# Designing a minibinder for a DUF3997 protein

Much of this site is β-strand, with nonpolar side chains set among amides, hydroxyls and backbone groups that can bond to water. A binder must cover the oily patches while giving new partners to the polar groups it buries. The target is a DUF3997 domain-containing protein from *Bacillus carboniphilus*, and the binder has 72 residues. All structures and effects on binding here are computed, not measured.

Target sequence: MKKLLMILTIPIFLTGCAGLGDYQADLGENYQIFRSSADNVKITYNNDTENNSSYQNVIPEKVIAVNYNENCIIAKQVGMKRNEENPNSEYEVPDETDQNHWIVEKSTTAAIGPLNEEEYNLKLDELNLDLELKSVESFR

Starting binder: MEIIERPGFLPEIRLDVEGELDEAEEFFARLREAARRNFPVGQPLQLTVTFYLPKYGRFVTVTKFVTVQPPQ

A model of the two together, with the target as the first chain:
């Protein structure tokens, strides 16, 4: 990897704590919370192979709450929308009216979402999950 | 059914369906077969089924990360 490219990619992933609040926290079974900016908080999966290690997006930004156990991850995620104050901006902003839930079964790598509150609670009951969401920042 | 390949991402096979979430394994079986036809054994992939749920009038996705398996 070229030094410039490695500097841009490696500091984002490996030195996330060096940024303004950037971090990565393990959720087990190669899943993690990945924060690269205040509004770019997502759940990723590290698909580790012999030849490379690459992170795949599982739950999109903006994740605001999460919890996990040995078998599952639960999350609450706020959707993103076009920046109406600056329509030419390539950067999206949180849409507080678009609140979603996600559930991951780690053993099958199955991720289901976006779910509304009713769908989410039904799925929790189906899975017999006794987990409560915690602020994503509590895992920092 | 759509195969999507982007630099820096795993290849993805997507299928859009109308149905119930409890039917997901039937659709993933179709995606695994498509994976065997289109990718070598050992290739990591992302498989995605997007459900239109007529009861709720909205879409929900189920995604799995798999490795192409040899024929059984």
């Amino acid at each position: 990897m070229k030094k410039l490219l490695m500097i841009l990619t490696i500091p984002i992933f490996l030195t996330g704590c060096a940024g303004l609040g950037d971090y990565q926290a393990d959720l087990g079974e190669n899943y993690q919370i990945f924060r690269s900016s205040a509004d770019n908080v997502k759940i990723t999966y590290n698909n580790d192979t012999e030849n490379n290690s690459s992170y795949q997006n599982v739950i999109p930004e903006k994740v605001i709450a999460v919890n996990y156990n040995e078998n599952c991850i639960i999350a609450k995620q706020v959707g993103m929308k076009r920046n109406e104050e600056n329509p030419n901006s390539e950067y999206e902003v949180p849409d507080e009216t678009d609140q979603n839930h996600w559930i991951v079964e780690k053993s099958t790598t199955a991720a289901i979402g976006p779910l509304n509150e009713e769908e989410y609670n039904l799925k929790l009951d189906e899975l017999n999950l006794d987990l409560e969401l915690k602020s994503v920042e509590s895992f920092r | 059914m759509e195969i999507i390949e982007r630099p820096g991402f795993l290849p993805e096979i997507r299928l859009d369906v109308e149905g119930e979430l409890d039917e997901a394994e039937e659709f993933f079986a179709r995606l695994r077969e498509a994976a065997r036809r289109n990718f070598p054994v050992g290739q990591p992939l992302q498989l995605t089924v997007t459900f239109y749920l007529p009861k709720y009038g909205r879409f929900v996705t189920v995604t799995k990360f798999v490795t192409v398996q040899p024929p059984q």

In the starting model, the binder's fourth strand lies along target residues Thr109 to Gly113, with binder Thr61 and Thr63 pairing backbone to backbone with target Gly113 and Ala111. Each trial alters the current lead, the best design so far, and is compared with it.

## Phe59 to Arg

What happens when Phe59, on the binder's fourth strand, becomes Arg?

The calculation favors the replacement, and this design becomes the current lead. Both side chains only graze target Pro114, so the contacts do not explain the gain. A charged group may suit a largely unburied position better than an oily ring.

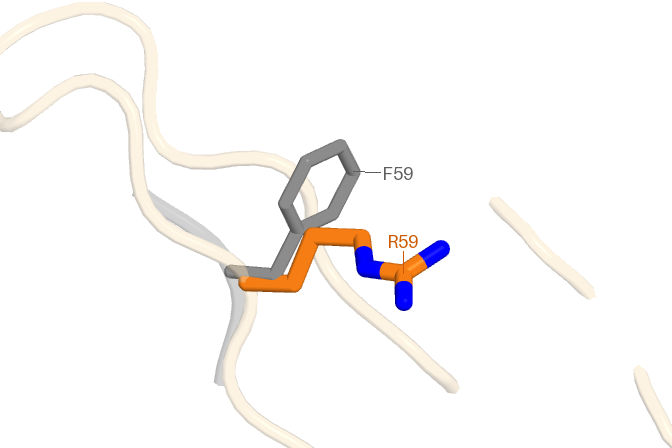
Binder Phe59 to Arg, with the old side chain gray and the new one orange; target residues, blue in these close-ups, are too distant to appear here. Only one of the repeated predictions is pictured each time, with dashes for its possible hydrogen bonds; a bond that most other predictions lack is treated as absent in the text.

## Phe65 to His

Can His stand in for Phe65, farther along that strand?

This trial is predicted to weaken binding greatly. In the current lead, the ring rests against target Tyr45, Gln56, Val58 and Thr109, and its backbone hydrogen-bonds to Thr109. With His, the model cannot place the binder reliably. A smaller, more polar ring is probably a poor cover for this partly nonpolar patch.

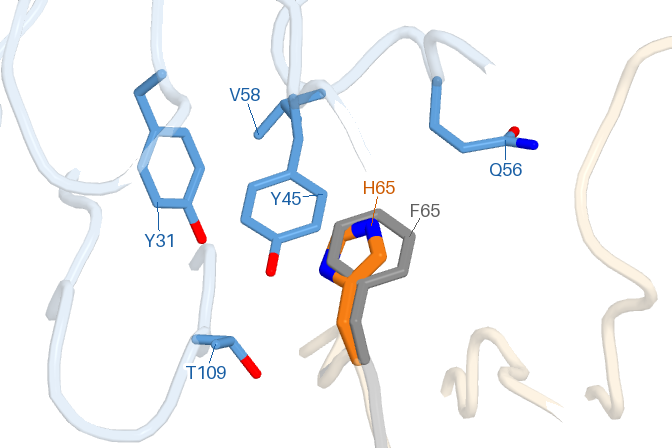
Binder Phe65 to His, with target Tyr31, Tyr45, Gln56, Val58 and Thr109.

## Leu10 to Met and Lys55 to Glu

How does the binder fare with two loop replacements, Leu10 to Met and Lys55 to Glu?

The pair is disfavored by the calculation. Leu10 sits against target Asn47 and Gln56, whereas Met keeps Gln56 and trades Asn47 for Ser54. Binder Gln46 gains a hydrogen bond to target Gln56, and neither Lys55 nor Glu55 holds a lasting contact. Branched Leu may fit better than flexible Met, but the charge reversal could also contribute.

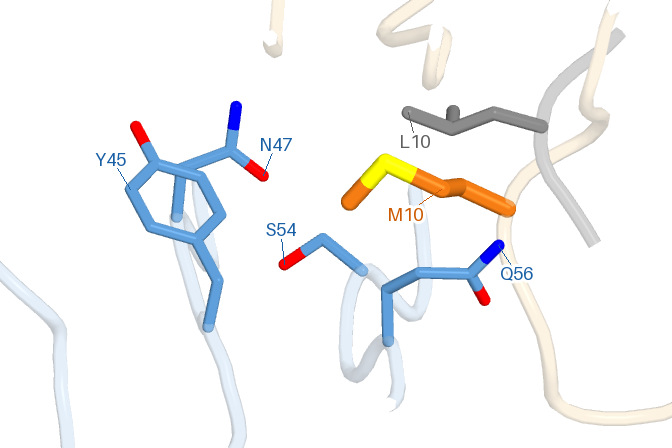
Binder Leu10 to Met, with target Tyr45, Asn47, Ser54 and Gln56.

## Arg58 to Tyr

What does Tyr do in place of Arg58 on the fourth strand?

The calculation strongly disfavors it. Arg58 forms a salt bridge with target Glu119 and a hydrogen bond to the backbone of target Pro114, while the Tyr variant has no dependable bound arrangement. Tyr can donate a hydrogen bond but has no positive charge to offer Glu119, a likely reason for the loss.

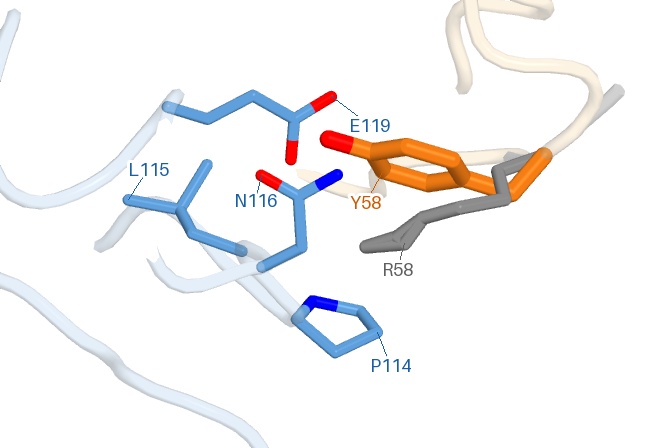
Binder Arg58 to Tyr, with the variant laid onto the earlier design's pose, beside target Pro114, Leu115, Asn116 and Glu119.

## Thr67 to Glu

Does it matter if Thr67, late in the fourth strand, becomes Glu?

The replacement is predicted to strengthen binding, and Glu67 joins Arg59 in the current lead. Neither Thr nor Glu makes steady contact with the target, so the contacts leave this gain unexplained.

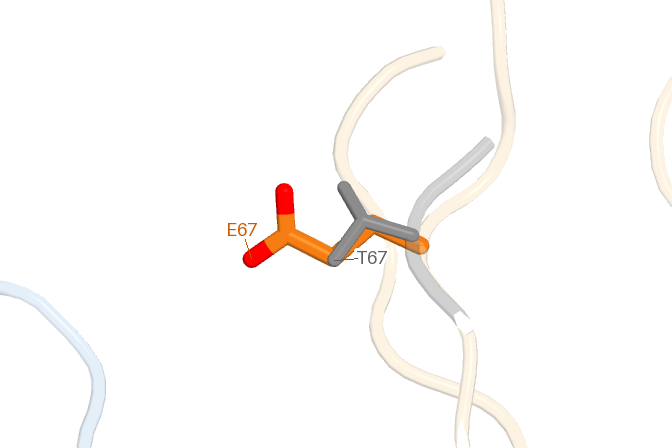
Binder Thr67 to Glu, with no target residue near enough to be drawn.

## Arg58 to Lys and Arg59 to Phe

What follows from changing Arg58 to Lys while returning its strand neighbor Arg59 to Phe?

Predicted binding weakens sharply. The model no longer settles on a complex, so the links from Arg58 to target Pro114 and Glu119 have no clear counterpart. Lys keeps the charge but lacks Arg's broad guanidinium group, which can bond to several partners at once. That may matter, although this trial also undoes a favored replacement and cannot separate the two effects.

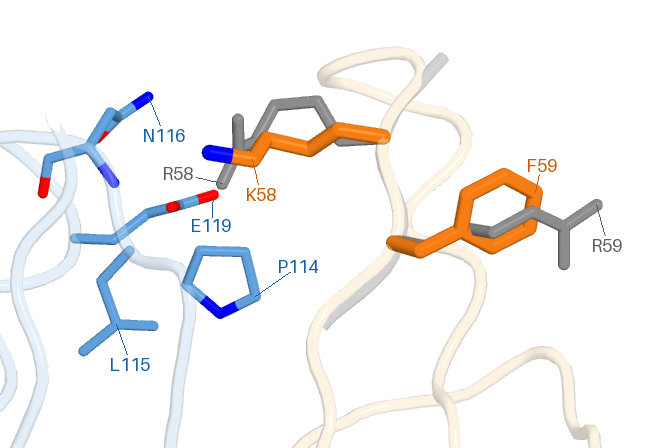
Binder Arg58 to Lys and Arg59 to Phe, with target Pro114, Leu115, Asn116 and Glu119.

## Lys64 to Pro

How does the fourth strand respond when Lys64 becomes Pro?

This design is heavily disfavored by the calculation. Lys64 lies against target Ala110, and with Pro the binder's placement becomes uncertain. Pro lacks a backbone NH and restricts the chain's angles, so it may distort the strand between binder Thr63 and Phe65, which both bond to the target through their backbones.

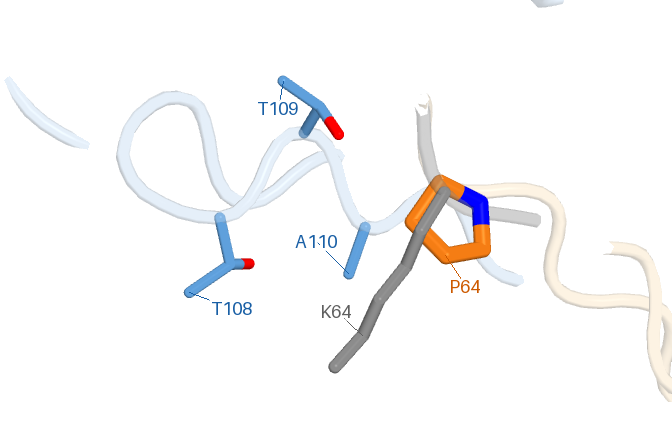
Binder Lys64 to Pro, with the variant laid onto the earlier design's pose, beside target Thr108, Thr109 and Ala110.

## Phe9 to Leu and Tyr56 to Thr

What comes of replacing two loop aromatics, Phe9 with Leu and Tyr56 with Thr?

Together they are predicted to strengthen binding greatly, and both enter the current lead. Binder residue 9 only brushes target Gln56 before and after. Binder Tyr56 touches target Glu119 in the starting model but has no steady contact by this stage, and neither does Thr56.

The visible gain is nearby, where binder Arg58 now nestles against Glu119 as well as forming its salt bridge. A smaller residue 56 may give it room, but neither replacement is tested alone, so the credit belongs to the pair.

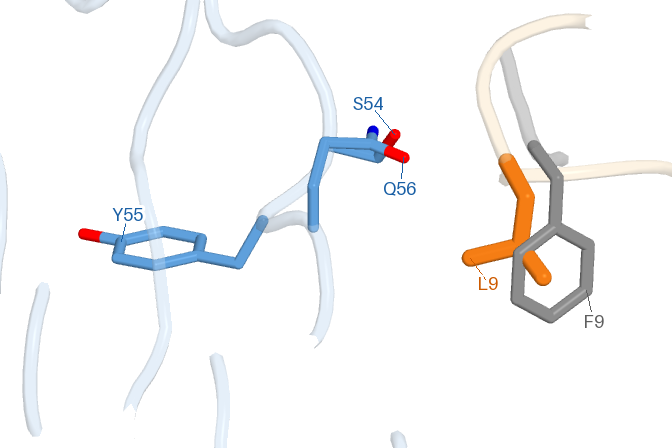
Binder Phe9 to Leu, with target Ser54, Tyr55 and Gln56.

## Leu10 to Ala

What is the effect of trimming the loop residue Leu10 to Ala?

The calculation disfavors the replacement. Leu10 presses against target Asn47 and Gln56, and its backbone hydrogen-bonds to Gln56. Ala retains only a faint touch on Gln56. Since even the backbone bond disappears, Leu's bulk probably helps hold the loop in position.

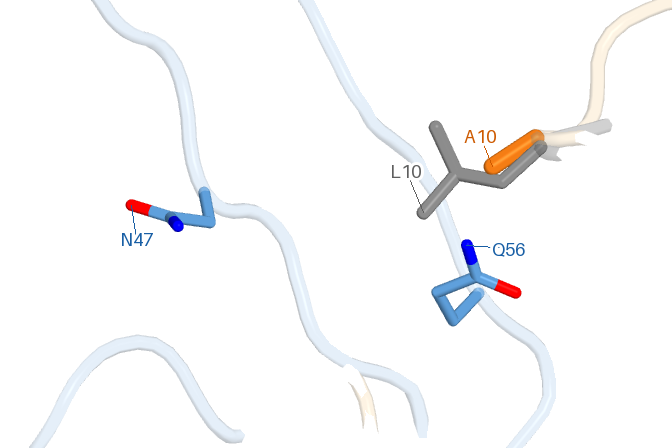
Binder Leu10 to Ala, with target Asn47 and Gln56.

## Phe65 to Ile

Can Ile take over from Phe65 on the fourth strand?

Binding is predicted to weaken. Ile keeps the packing against target Tyr45 and Gln56 and the backbone bond to target Thr109, but no longer packs against Val58 or Thr109. It is suitably nonpolar, yet seems too short to cover the surface that the flat ring spans.

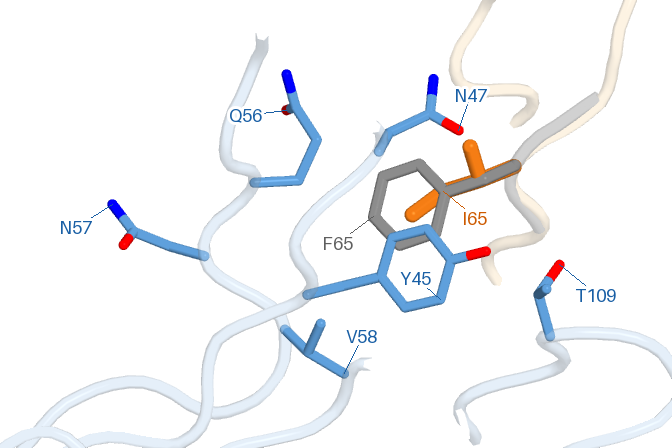
Binder Phe65 to Ile, with target Tyr45, Asn47, Gln56, Asn57, Val58 and Thr109.

## Phe65 to Asn

And what if the same strand position holds Asn?

The calculation disfavors this trial by a wide margin. The backbone bond to target Thr109 survives, but all the packing of Phe65 is gone. An added hydrogen bond from binder Thr61 to the backbone of target Gly113 does not compensate. Like His, Asn suggests that a smaller polar side chain costs more here than a smaller nonpolar one.

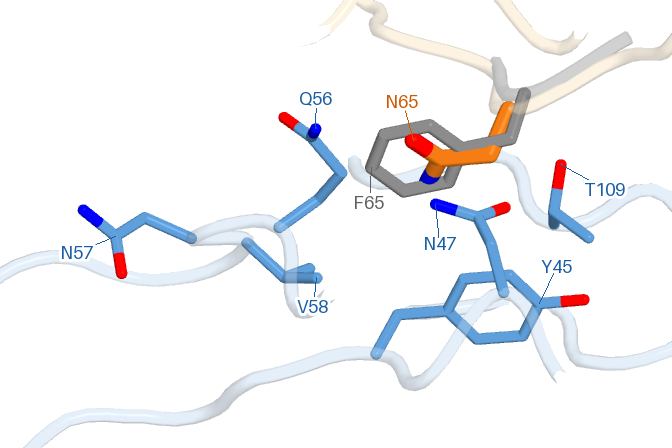
Binder Phe65 to Asn, with target Tyr45, Asn47, Gln56, Asn57, Val58 and Thr109.

## Val60 to Tyr

How does the design fare when Val60, on the fourth strand, grows to Tyr?

A large loss of binding is predicted. Val60 fits against target Gly113 and Leu115, while Tyr meets Ile112 and Leu115. Binder Leu21 reaches target Lys123, and binder Thr61 adds a hydrogen bond to the Gly113 backbone, but binder Arg58 loses its packing against target Glu119. The bulky ring probably shifts a close fit, and the new contacts do not repay the disturbance.

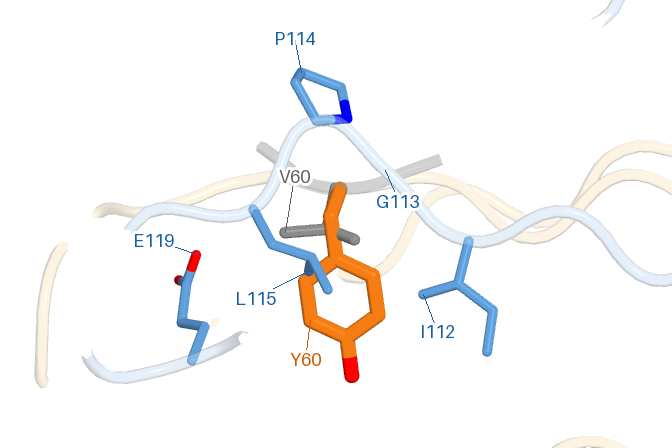
Binder Val60 to Tyr, with target Ile112, Gly113, Pro114, Leu115 and Glu119.

## Arg58 to Phe

What happens with Phe in place of the strand residue Arg58?

It is strongly disfavored by the calculation. In the current lead, Arg58 lies against target Asn116 and Glu119, with its salt bridge to Glu119 and its hydrogen bond to the Pro114 backbone. Phe can supply neither polar interaction, and no trustworthy complex emerges. Taken with Tyr and Lys, this suggests a need for both the charge and the shape of Arg.

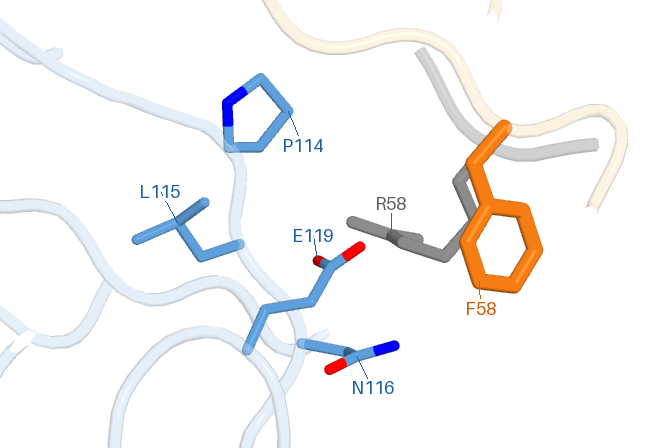
Binder Arg58 to Phe, with target Pro114, Leu115, Asn116 and Glu119.

## Leu9 to Tyr and Leu10 to Ala

What results from pairing Leu9 to Tyr with Leu10 to Ala in the same loop?

The combination is predicted to weaken binding. Tyr9 skims target Tyr55 and Asn57 as well as Gln56, which Leu9 already grazes. Ala10 again gives up the packing against target Asn47 and Gln56 and the backbone bond to Gln56. Ala10 is disfavored on its own, and the light contacts of Tyr9 do not rescue it.

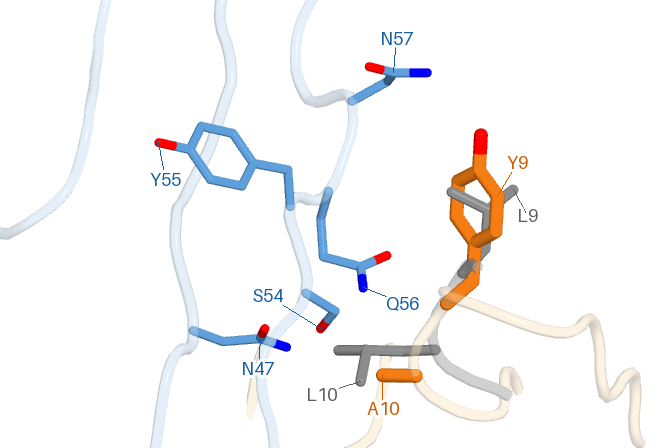
Binder Leu9 to Tyr and Leu10 to Ala, with target Asn47, Ser54, Tyr55, Gln56 and Asn57.

## Pro44 to Thr

Does changing Pro44 to Thr, on the binder's third strand, make a difference?

Predicted binding is about the same, and the current lead keeps Pro. Either residue makes only glancing contact with target Asn47, consistent with a position at the rim of the interface.

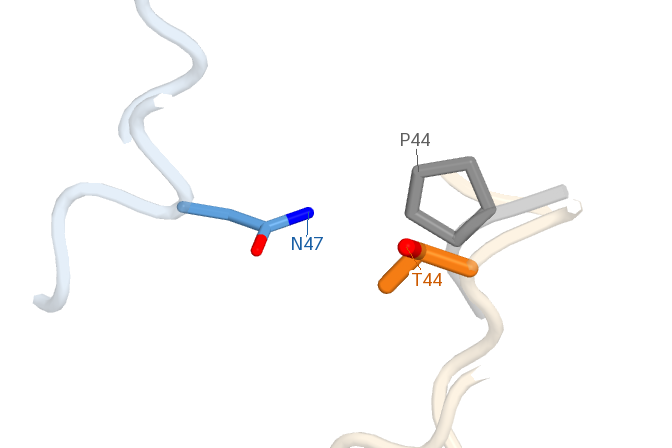
Binder Pro44 to Thr, with target Asn47.

## Gly57 to Lys

What does Lys do in place of Gly57, early in the fourth strand?

The calculation shows no clear preference, so Gly stays. Neither residue engages the target steadily. Although it is next to binder Arg58, the added positive charge appears to find no partner.

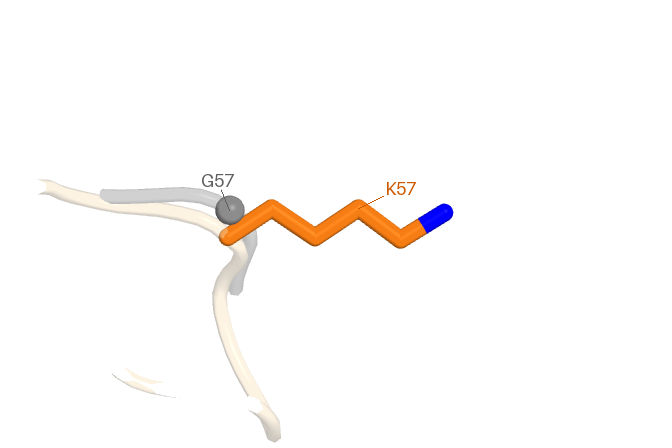
Binder Gly57 to Lys, with no target residue close enough to be drawn.

## Phe65 to Tyr

How does adding a hydroxyl, by changing the strand residue Phe65 to Tyr, affect the design?

The calculation disfavors it, and Phe stays. Tyr preserves the packing against target Tyr45, Gln56 and Thr109 and the backbone bond to Thr109, but loses target Val58, as Ile and Asn do. The hydroxyl may keep the ring from settling against that nonpolar side chain.

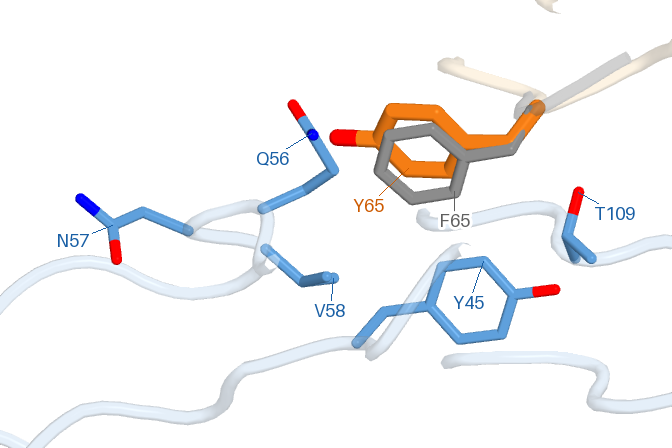
Binder Phe65 to Tyr, with target Tyr45, Gln56, Asn57, Val58 and Thr109.

## The resulting design

The best design overall carries Phe9 to Leu, Tyr56 to Thr, Phe59 to Arg and Thr67 to Glu. It is predicted to bind far more strongly than the starting binder, and its interface is modelled with confidence.

Final binder: MEIIERPGLLPEIRLDVEGELDEAEEFFARLREAARRNFPVGQPLQLTVTFYLPKTGRRVTVTKFVEVQPPQ

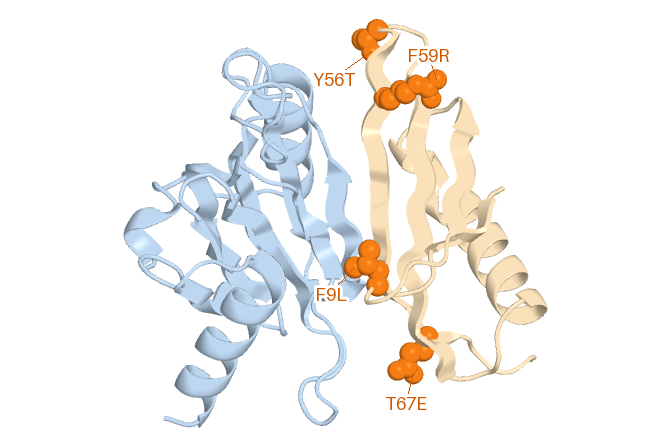
The whole final complex, with the target pale blue, the binder pale orange and the side chains that differ from the start as orange spheres.

## What this target wants from a binder

The predictions favor an unbroken strand, with binder Thr61 and Thr63 pairing with the backbone of target Gly113 and Ala111. Binder Val62 and Lys64 rest on target Ile112 and Ala110. The side chains at 61 to 63 are untested.

Near one end of the strand, the calculation prefers Arg at binder position 58, serving target Glu119 and the Pro114 backbone, and compact Val at 60, against target Gly113 and Leu115. Toward the other end, it prefers the nonpolar ring of Phe65 across target Tyr45, Gln56, Val58 and Thr109. In the binder's loop, it favors a substantial aliphatic side chain, Leu10, against target Asn47 and Gln56.

The replacements to avoid, by these predictions, are aromatics at binder position 58, a bulky ring at 60, Pro at 64, smaller or more polar residues at 65, and Ala at 10. The predicted gains all come from positions with little or no target contact, so a promising approach is to preserve the central contacts and vary the residues around them.